The surface to be bound here is a small, mostly helical patch that asks for two kinds of chemistry at once. Greasy side chains form a shallow nonpolar surface, while acidic and polar groups sit close around it. A binder has to cover the first without stranding the second in a poorly matched environment.

The target was a carrier domain-containing protein from Streptomyces. Carrier domains are best known for holding reaction intermediates on a flexible arm attached to a conserved serine.

Target sequence: MTPPQSLDDDAGDIMATQLAQAWHMTFGTPPDESSNFYEAGGQSIDAARMASAAAQSLPQVEDLDAHLMTSLLNEERWADVVRSGREFIAQSPRDPDLGTAG

The binder was an 83-residue minibinder, which served as the first reference.

Starting binder sequence: SLGKKELEKAVKEASEFFKKVAEEGKKSGLIQAAKDEIAAEFSKVMDKIIEYKKEGKISEKEEFELQKALLKAKKKYINILEQ

Predicted structure:
């Protein structure tokens, strides 16, 4: 029997998975902990597109796309981008009804 | 700061440009061309924000708020072009 995972842990896992998939689609290789956005060939529009794609799975986390875009552009390592994204999600207010419309 | 004020003006002008391009794209049916123009202007202004941060003209917090405003404007008008 597994203890229930917090909603923040689930959202962080979804964010990291989706952003890694966007990275792989953009650059042709998966990121590793030391991957740098600019060294991989990223430009500002790539960061916006990747961040928006990842944030689509978490519409309840306000401004997640802006945060991920800024983090891709400013953090030196992928690990830091992911950690920063998880921290943002954990600290963000959100509307729990937004993700369940339907 | 003077750097922040310059970039706020640039973001506002970019938003007005996105609006004009989106309206013209909807009317003409040239949707992808409009999206490409918006992407090019977005990149130009985003690069300026990043440069100002590197030059110490704006703080990290100011950079984030400007980048967020620019992204919000881009998304608004891209959404209009798509639906």
């Amino acid at each position: 029997m597994t203890p229930p995972q917090s909603l923040d842990d689930d959202a962080g896992d979804i964010m990291a998975t989706q952003l890694a998939q966007a990275w792989h689609m953009t650059f042709g290789t998966p990121p590793d902990e030391s991957s740098n956005f600019y060294e991989a060939g990223g430009q500002s529009i790539d960061a916006a597109r990747m961040a928006s794609a990842a944030a689509q799975s978490l519409p309840q986390v306000e401004d997640l796309d802006a945060h991920l875009m800024t983090s891709l552009l400013n953090e030196e390592r992928w690990a830091d981008v992911v950690r920063s994204g998880r921290e943002f999600i954990a600290q963000s207010p959100r509307d729990p009804d937004l993700g369940t419309a339907g | 700061s003077l750097g922040k004020k310059e970039l706020e003006k640039a973001v506002k002008e970019a938003s007005e440009f996105f609006k004009k391009v989106a309206e013209e794209g909807k009317k003409s049916g040239l949707i992808q061309a409009a999206k490409d123009e918006i992407a090019a202007e977005f990149s130009k202004v985003m690069d300026k924000i990043i440069e100002y941060k590197k030059e110490g003209k704006i703080s990290e917090k100011e950079e984030f708020e400007l980048q967020k405003a620019l992204l919000k404007a881009k998304k608004k008008y891209i959404n209009i072009l798509e639906q």

All structures and binding outcomes below were computed, not measured, and would need experiments to confirm them.

In the starting model, two binder helices met the target. On helix 2, binder A39, F42, M46 and I50 covered target I45, A48, M69 and L73, and binder D47 hydrogen-bonded to target S44. On helix 3, binder F64 lay against target A66, H67 and T70, and L71 against D65, A66 and M69. Binder E63 and Q67 hydrogen-bonded to target N74 and T70, K74 rested on I45, and K68 and K75 formed salt bridges with D63 and D65. Each variant below changed the reference current at that point.

The first variant carried F to V at position 64, in binder helix 3. Computed for this change: much weaker binding to the target, so the reference stayed as it was. The phenylalanine had covered target A66, H67 and T70, whereas the valine held no lasting contact. Binder Q67 also exchanged its hydrogen bond to T70 for one to N74. The smaller, non-aromatic side chain probably could not cover the same surface.

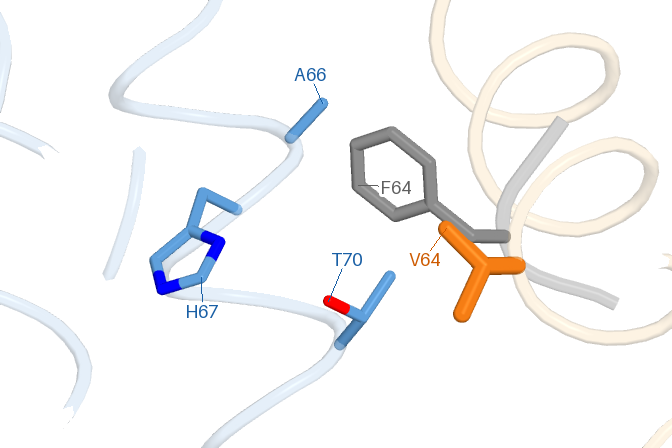
Close-up of F to V at position 64, with the old side chain in gray, the new one in orange and target residues A66, H67 and T70 in blue. In every panel, a dashed line is a polar contact in that particular model; the text counts only contacts that most of the models share.

The next variant combined F to A at position 42 with D to I at position 47, both in binder helix 2. Relative to the reference, the pair was predicted to weaken the association with the target severely, and it was not kept. F42 had covered target S44, I45 and A48, and D47 had hydrogen-bonded to S44. Neither replacement was placed reliably by the model. Lost aromatic bulk and a lost polar partner for S44 are both plausible causes, and the pair cannot separate them.

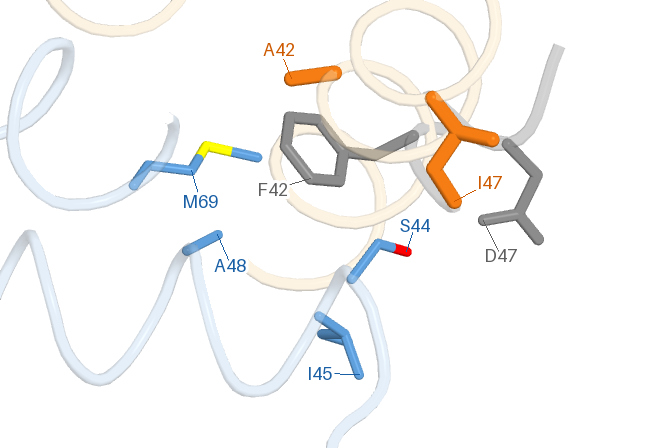
Close-up of F to A at position 42 and D to I at position 47, with target residues S44, I45, A48 and M69.

F to Q at position 42 was then paired with E to L at position 63, in helix 3. The predicted effect on target engagement was a large reduction relative to the reference, which remained in place. The changes put a polar side chain where phenylalanine had met I45 and A48, and a nonpolar one where glutamate had hydrogen-bonded to target N74. Both may be mismatches, but the new side chains had no dependable placement and their effects stayed entangled.

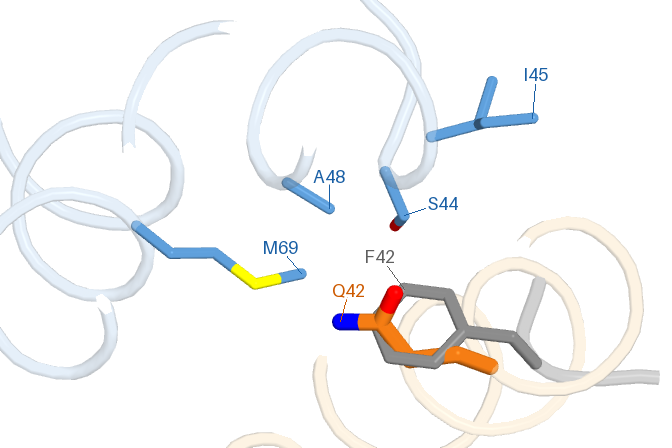
Close-up of F to Q at position 42, with target residues S44, I45, A48 and M69.

Another variant joined K to E at position 4, in helix 1, with K to E at position 48, in helix 2. Computed for the two changes together: tighter binding to the target, and both were carried into the reference. Neither position held a lasting target contact before or after. Each change reversed a charge, but the contacts do not explain the gain or show which change mattered.

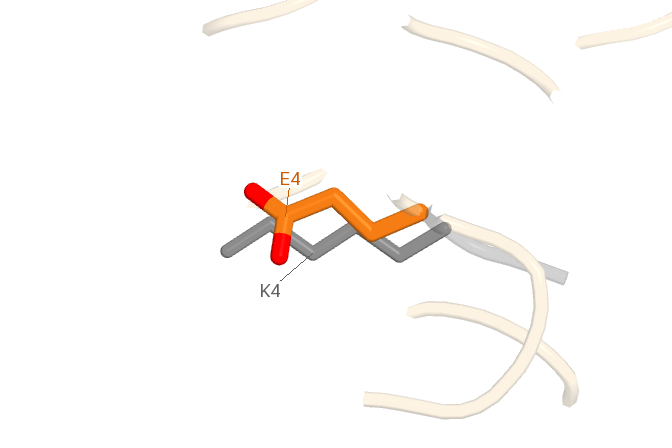
Close-up of K to E at position 4, where no target residue is close enough to be drawn.

Position 42 was revisited alone, with F to Y. Relative to the reference, this change was predicted to weaken the association with the target greatly, and it was dropped. The phenylalanine had rested on target I45 and A48, and the tyrosine had no confidently modelled position. Since tyrosine keeps the aromatic ring, the added polar hydroxyl is the likelier problem on this nonpolar surface.

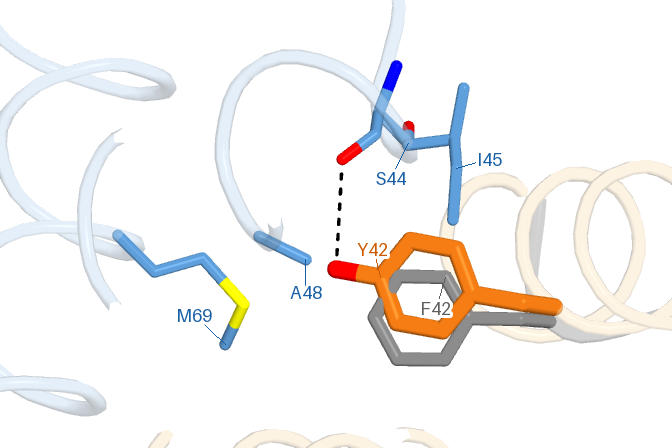
Close-up of F to Y at position 42, with target residues S44, I45, A48 and M69.

One helical turn or so earlier, the variant was A to Y at position 39. The predicted effect on target engagement was a large reduction relative to the reference, which did not change. The alanine had touched target I45; the tyrosine touched I45 and also reached R49. More contact did not mean a better prediction, perhaps because the small alanine left too little room for such a large side chain.

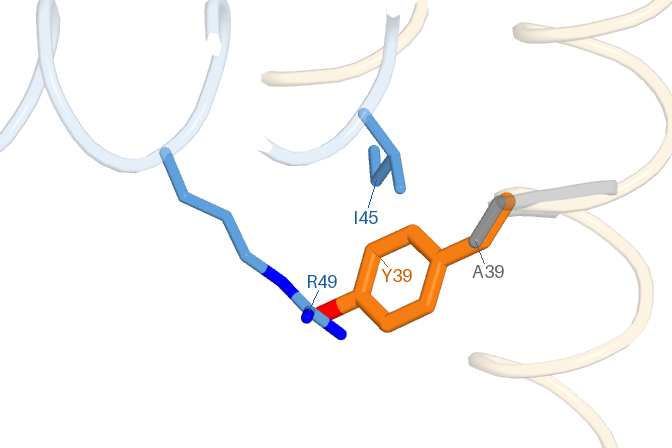
Close-up of A to Y at position 39, with target residues I45 and R49.

Further along helix 2 came I to W at position 50. Computed for this change: much weaker binding to the target, and the reference stood. The isoleucine had met target L73, but the tryptophan met N74 instead. Nearby, binder M46 lost its contact with L73 and F64 lost its contact with T70. The bulk of tryptophan probably disturbed the surrounding contacts.

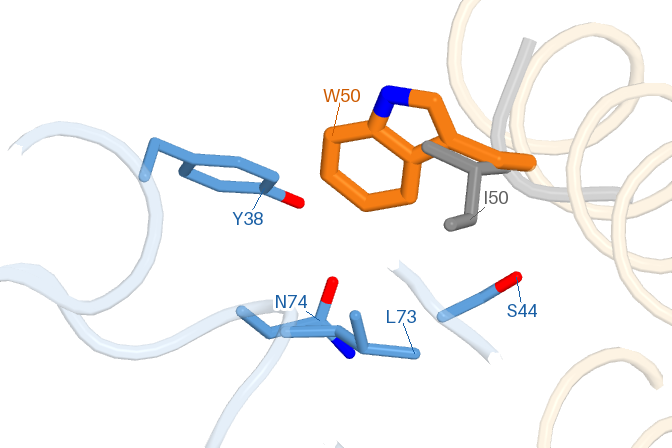
Close-up of I to W at position 50, with target residues Y38, S44, L73 and N74.

In helix 3, the change was L to A at position 71. Relative to the reference, it was predicted to weaken the association with the target by a wide margin, and it was set aside. The leucine had covered target A48, D65, A66 and M69. The alanine could not be placed with confidence, and it was probably too small to fill the same space.

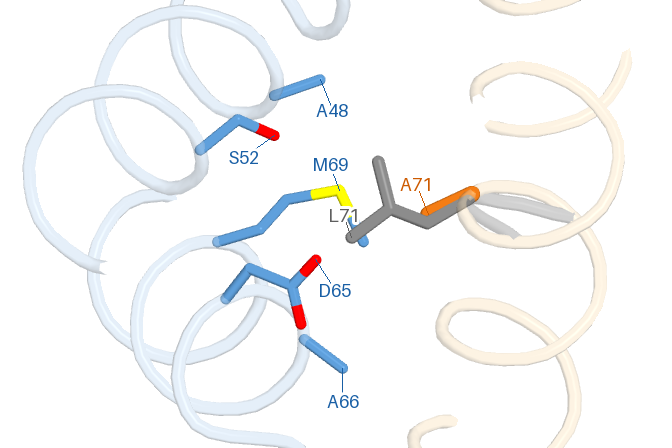
Close-up of L to A at position 71, laid onto the earlier design's pose, with target residues A48, S52, D65, A66 and M69.

Position 63 was then changed alone, from E to Y. The predicted effect on target engagement was a large reduction relative to the reference, which was retained. The glutamate had hydrogen-bonded to target N74; the tyrosine lay against N74 without that bond. A bulky aromatic ring seems a poor exchange for a charged, hydrogen-bonding side chain beside this polar residue.

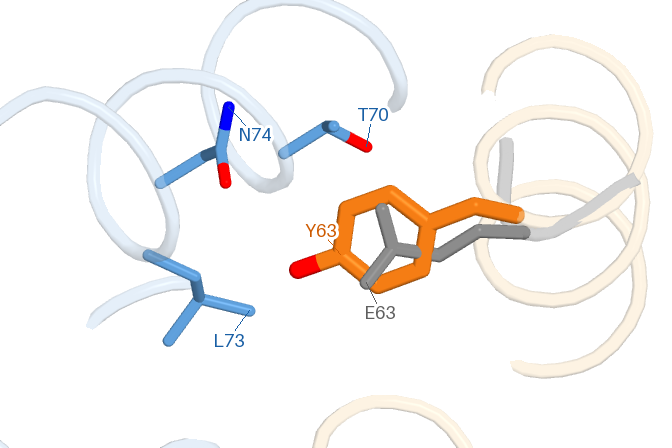
Close-up of E to Y at position 63, with target residues T70, L73 and N74.

The next variant returned to position 64, with F to A. Computed for this change: much weaker binding to the target, leaving the reference untouched. The phenylalanine's contacts with target A66, H67 and T70 disappeared, and alanine made no lasting ones. As with valine at this position, the loss of aromatic bulk is the simplest explanation.

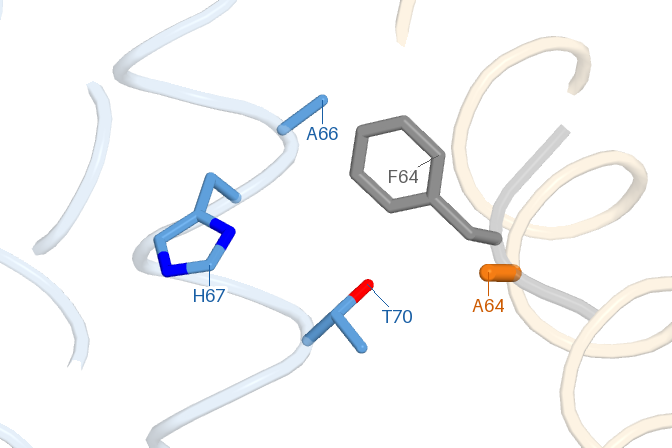
Close-up of F to A at position 64, with target residues A66, H67 and T70.

Later in helix 3, the change was K to H at position 72. Relative to the reference, it was predicted to strengthen the association with the target, and it was carried forward. Neither the lysine nor the histidine held a lasting target contact, so the contacts leave the improvement unexplained.

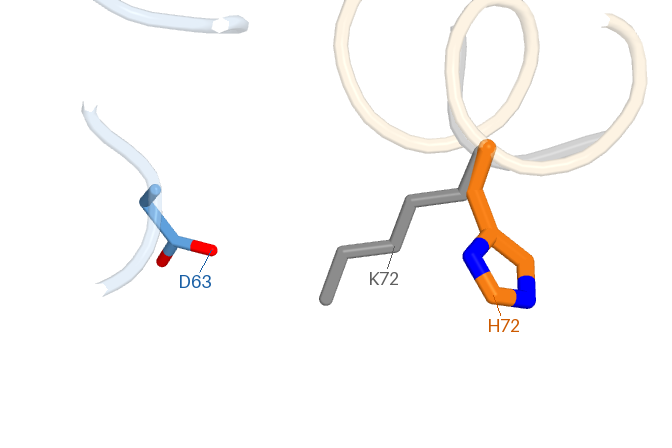
Close-up of K to H at position 72, with target residue D63.

Position 50 was tried again, this time with I to V. The predicted effect on target engagement was a large reduction relative to the reference, which was kept. Valine still met target L73, as isoleucine had. It is slightly smaller, so looser filling is possible, though the listed contacts do not show why the drop was so large.

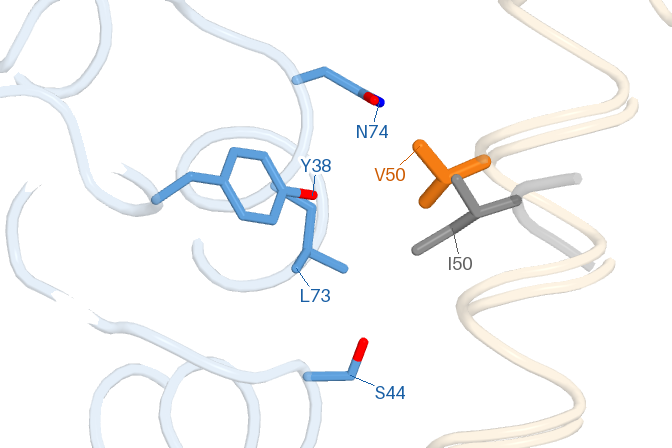
Close-up of I to V at position 50, with target residues Y38, S44, L73 and N74.

E to A at position 63 followed. Computed for this change: roughly unaltered binding to the target, so the reference did not move. In this reference the glutamate made only a marginal contact with target N74, and alanine made none. Binder K53 gained a hydrogen bond to N74 and H72 gained one to D65, while Q67 kept touching T70 but lost its hydrogen bond there. These exchanges may have offset one another.

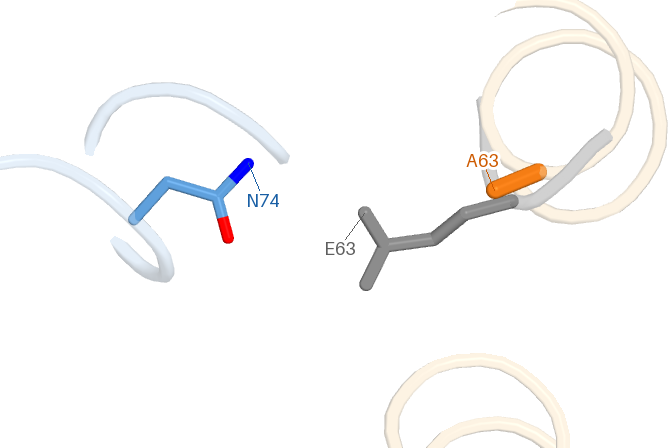
Close-up of E to A at position 63, with target residue N74.

In helix 2, the variant was S to N at position 43. Relative to the reference, it was predicted to strengthen the association with the target, and it became part of the reference. The serine had made only slight contact with target S44 and I45. The asparagine side chain hydrogen-bonded to the backbone of both residues and lay against I45. Its longer, polar amide probably reached groups that serine could not.

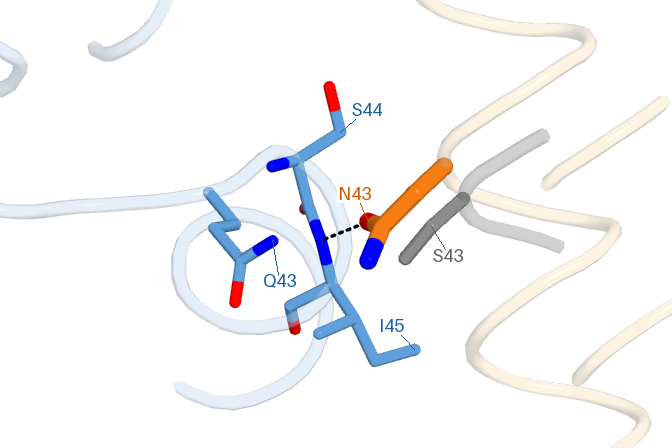
Close-up of S to N at position 43, with target residues Q43, S44 and I45.

At position 74, in helix 3, the change was K to Y. The predicted effect on target engagement was negligible, about level with the reference, which was left alone. Both side chains rested on target I45, and binder M46 gained a contact with L73. Lysine's long carbon chain and tyrosine's ring may cover I45 about equally well.

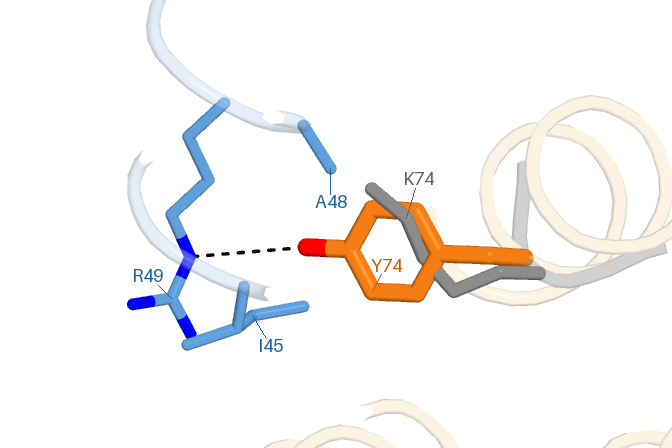
Close-up of K to Y at position 74, with target residues I45, A48 and R49.

K to E at position 19 altered helix 1. Computed for this change: much weaker binding to the target, and it was not adopted. The lysine had held no lasting target contact, and the glutamate was not confidently placed. The change reversed a charge, but the contacts do not explain the loss.

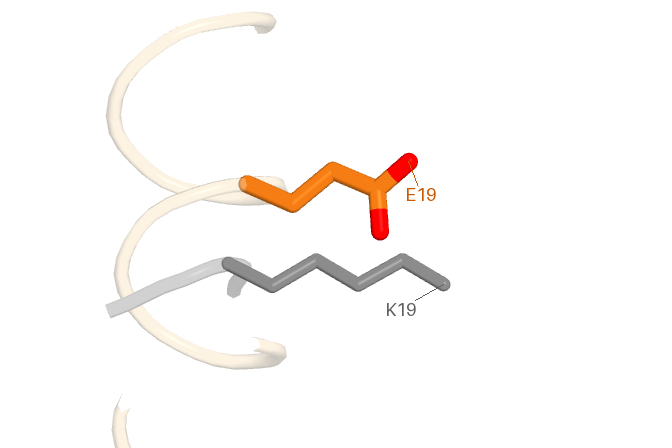
Close-up of K to E at position 19, where no target residue is close enough to be drawn.

Back in helix 2, the variant was M to A at position 46. Relative to the reference, it was predicted to weaken the association with the target heavily, and it was rejected. The methionine had covered target S44 and M69; the alanine held neither. Binder N43 lost its hydrogen bond to the S44 backbone, and Q67 exchanged its bond to T70 for contact with M69. Alanine was probably too short to fill the space.

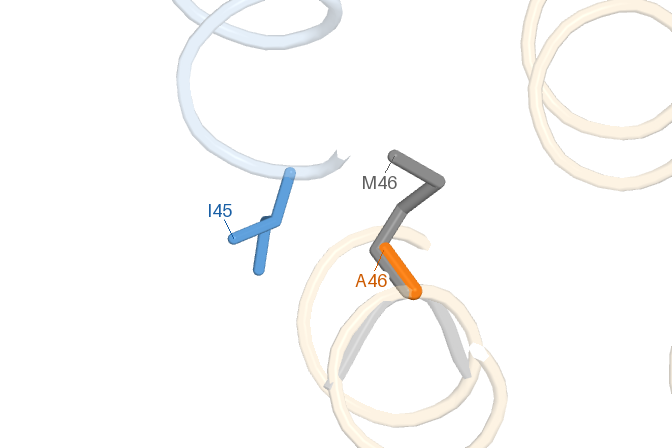
Close-up of M to A at position 46, with the old binder laid onto the new pose and target residue I45.

D to A at position 47 was combined with K to E at position 68. The predicted effect on target engagement was a large reduction relative to the reference, which persisted. D47 had only grazed target S44, whereas K68 had formed a salt bridge with D63 and covered A66. Neither new side chain was reliably placed. Glutamate would be expected to repel D63, but the pair does not isolate that effect.

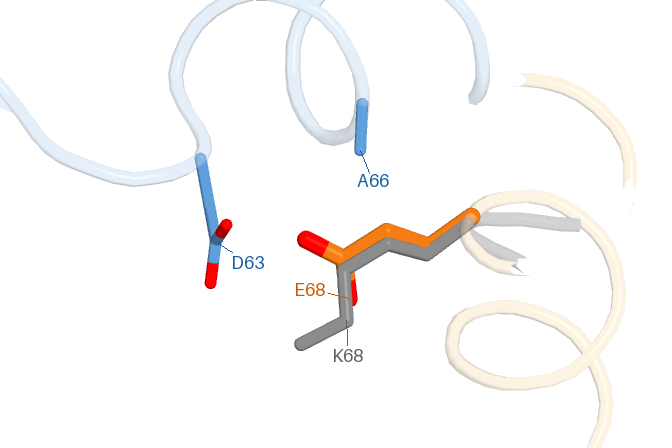
Close-up of K to E at position 68, laid onto the earlier design's pose, with target residues D63 and A66.

K to V at position 68 was joined by L to E at position 71. Computed for the two changes together: much weaker binding to the target, and the reference was unchanged. Valine cannot form the salt bridge to target D63, and glutamate brings negative charge close to D65 in place of a nonpolar side chain. Either could be harmful, but neither was placed confidently or tested separately here.

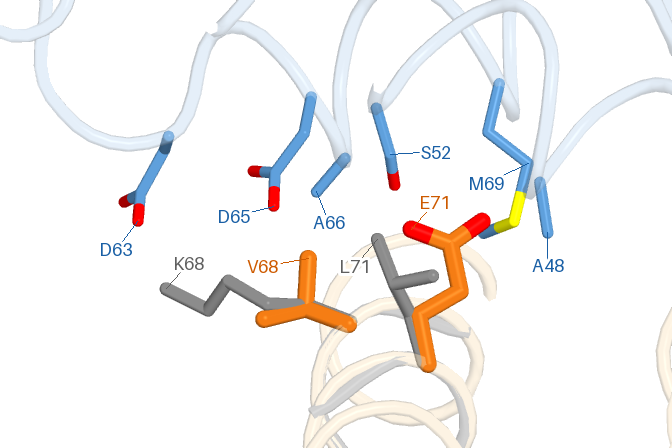
Close-up of K to V at position 68 and L to E at position 71, laid onto the earlier design's pose, with target residues A48, S52, D63, D65, A66 and M69.

That was the last variant. The best design overall was therefore the one reached with S to N at position 43, which also carried K to E at positions 4 and 48 and K to H at position 72. It was predicted to bind far more strongly than the starting design, with a confidently modelled interface.

Final binder sequence: SLGEKELEKAVKEASEFFKKVAEEGKKSGLIQAAKDEIAAEFNKVMDEIIEYKKEGKISEKEEFELQKALLHAKKKYINILEQ

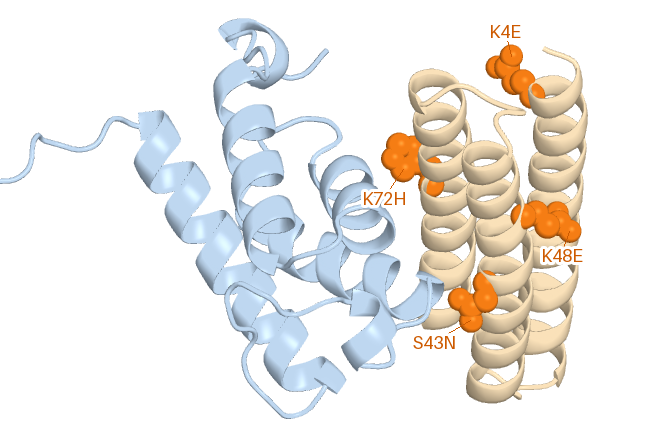
The whole final complex, with the target in pale blue, the binder in pale orange and the side chains that differ from the start as orange spheres.

Taken together, the predictions favor a binder that meets this target with well-filled nonpolar contacts framed by matched polar ones. Phenylalanine is favored at position 42, over target I45 and A48, where even tyrosine fared far worse, and at position 64, over A66, H67 and T70, where valine and alanine both fell short. Methionine at 46, isoleucine at 50 and leucine at 71 are favored over the alternatives tried alone, while position 39 favors a small alanine over tyrosine.

Among the polar positions, asparagine at 43 is favored for its hydrogen bonds to the backbone of S44 and I45. Lysine at 68 suits acidic D63, though its replacements were tried only alongside other changes. K75, opposite D65, was never varied. Position 63 tolerated alanine but not tyrosine, and position 74 accepted lysine or tyrosine about equally.

The predictions advise against trimming the nonpolar core, adding polarity at position 42, or forcing large aromatic side chains into positions 39, 50 and 63. They also warn against treating residues without target contacts as neutral: changes at 4 and 48 together, and at 72, helped, while the one at 19 hurt, all for reasons the contacts do not reveal.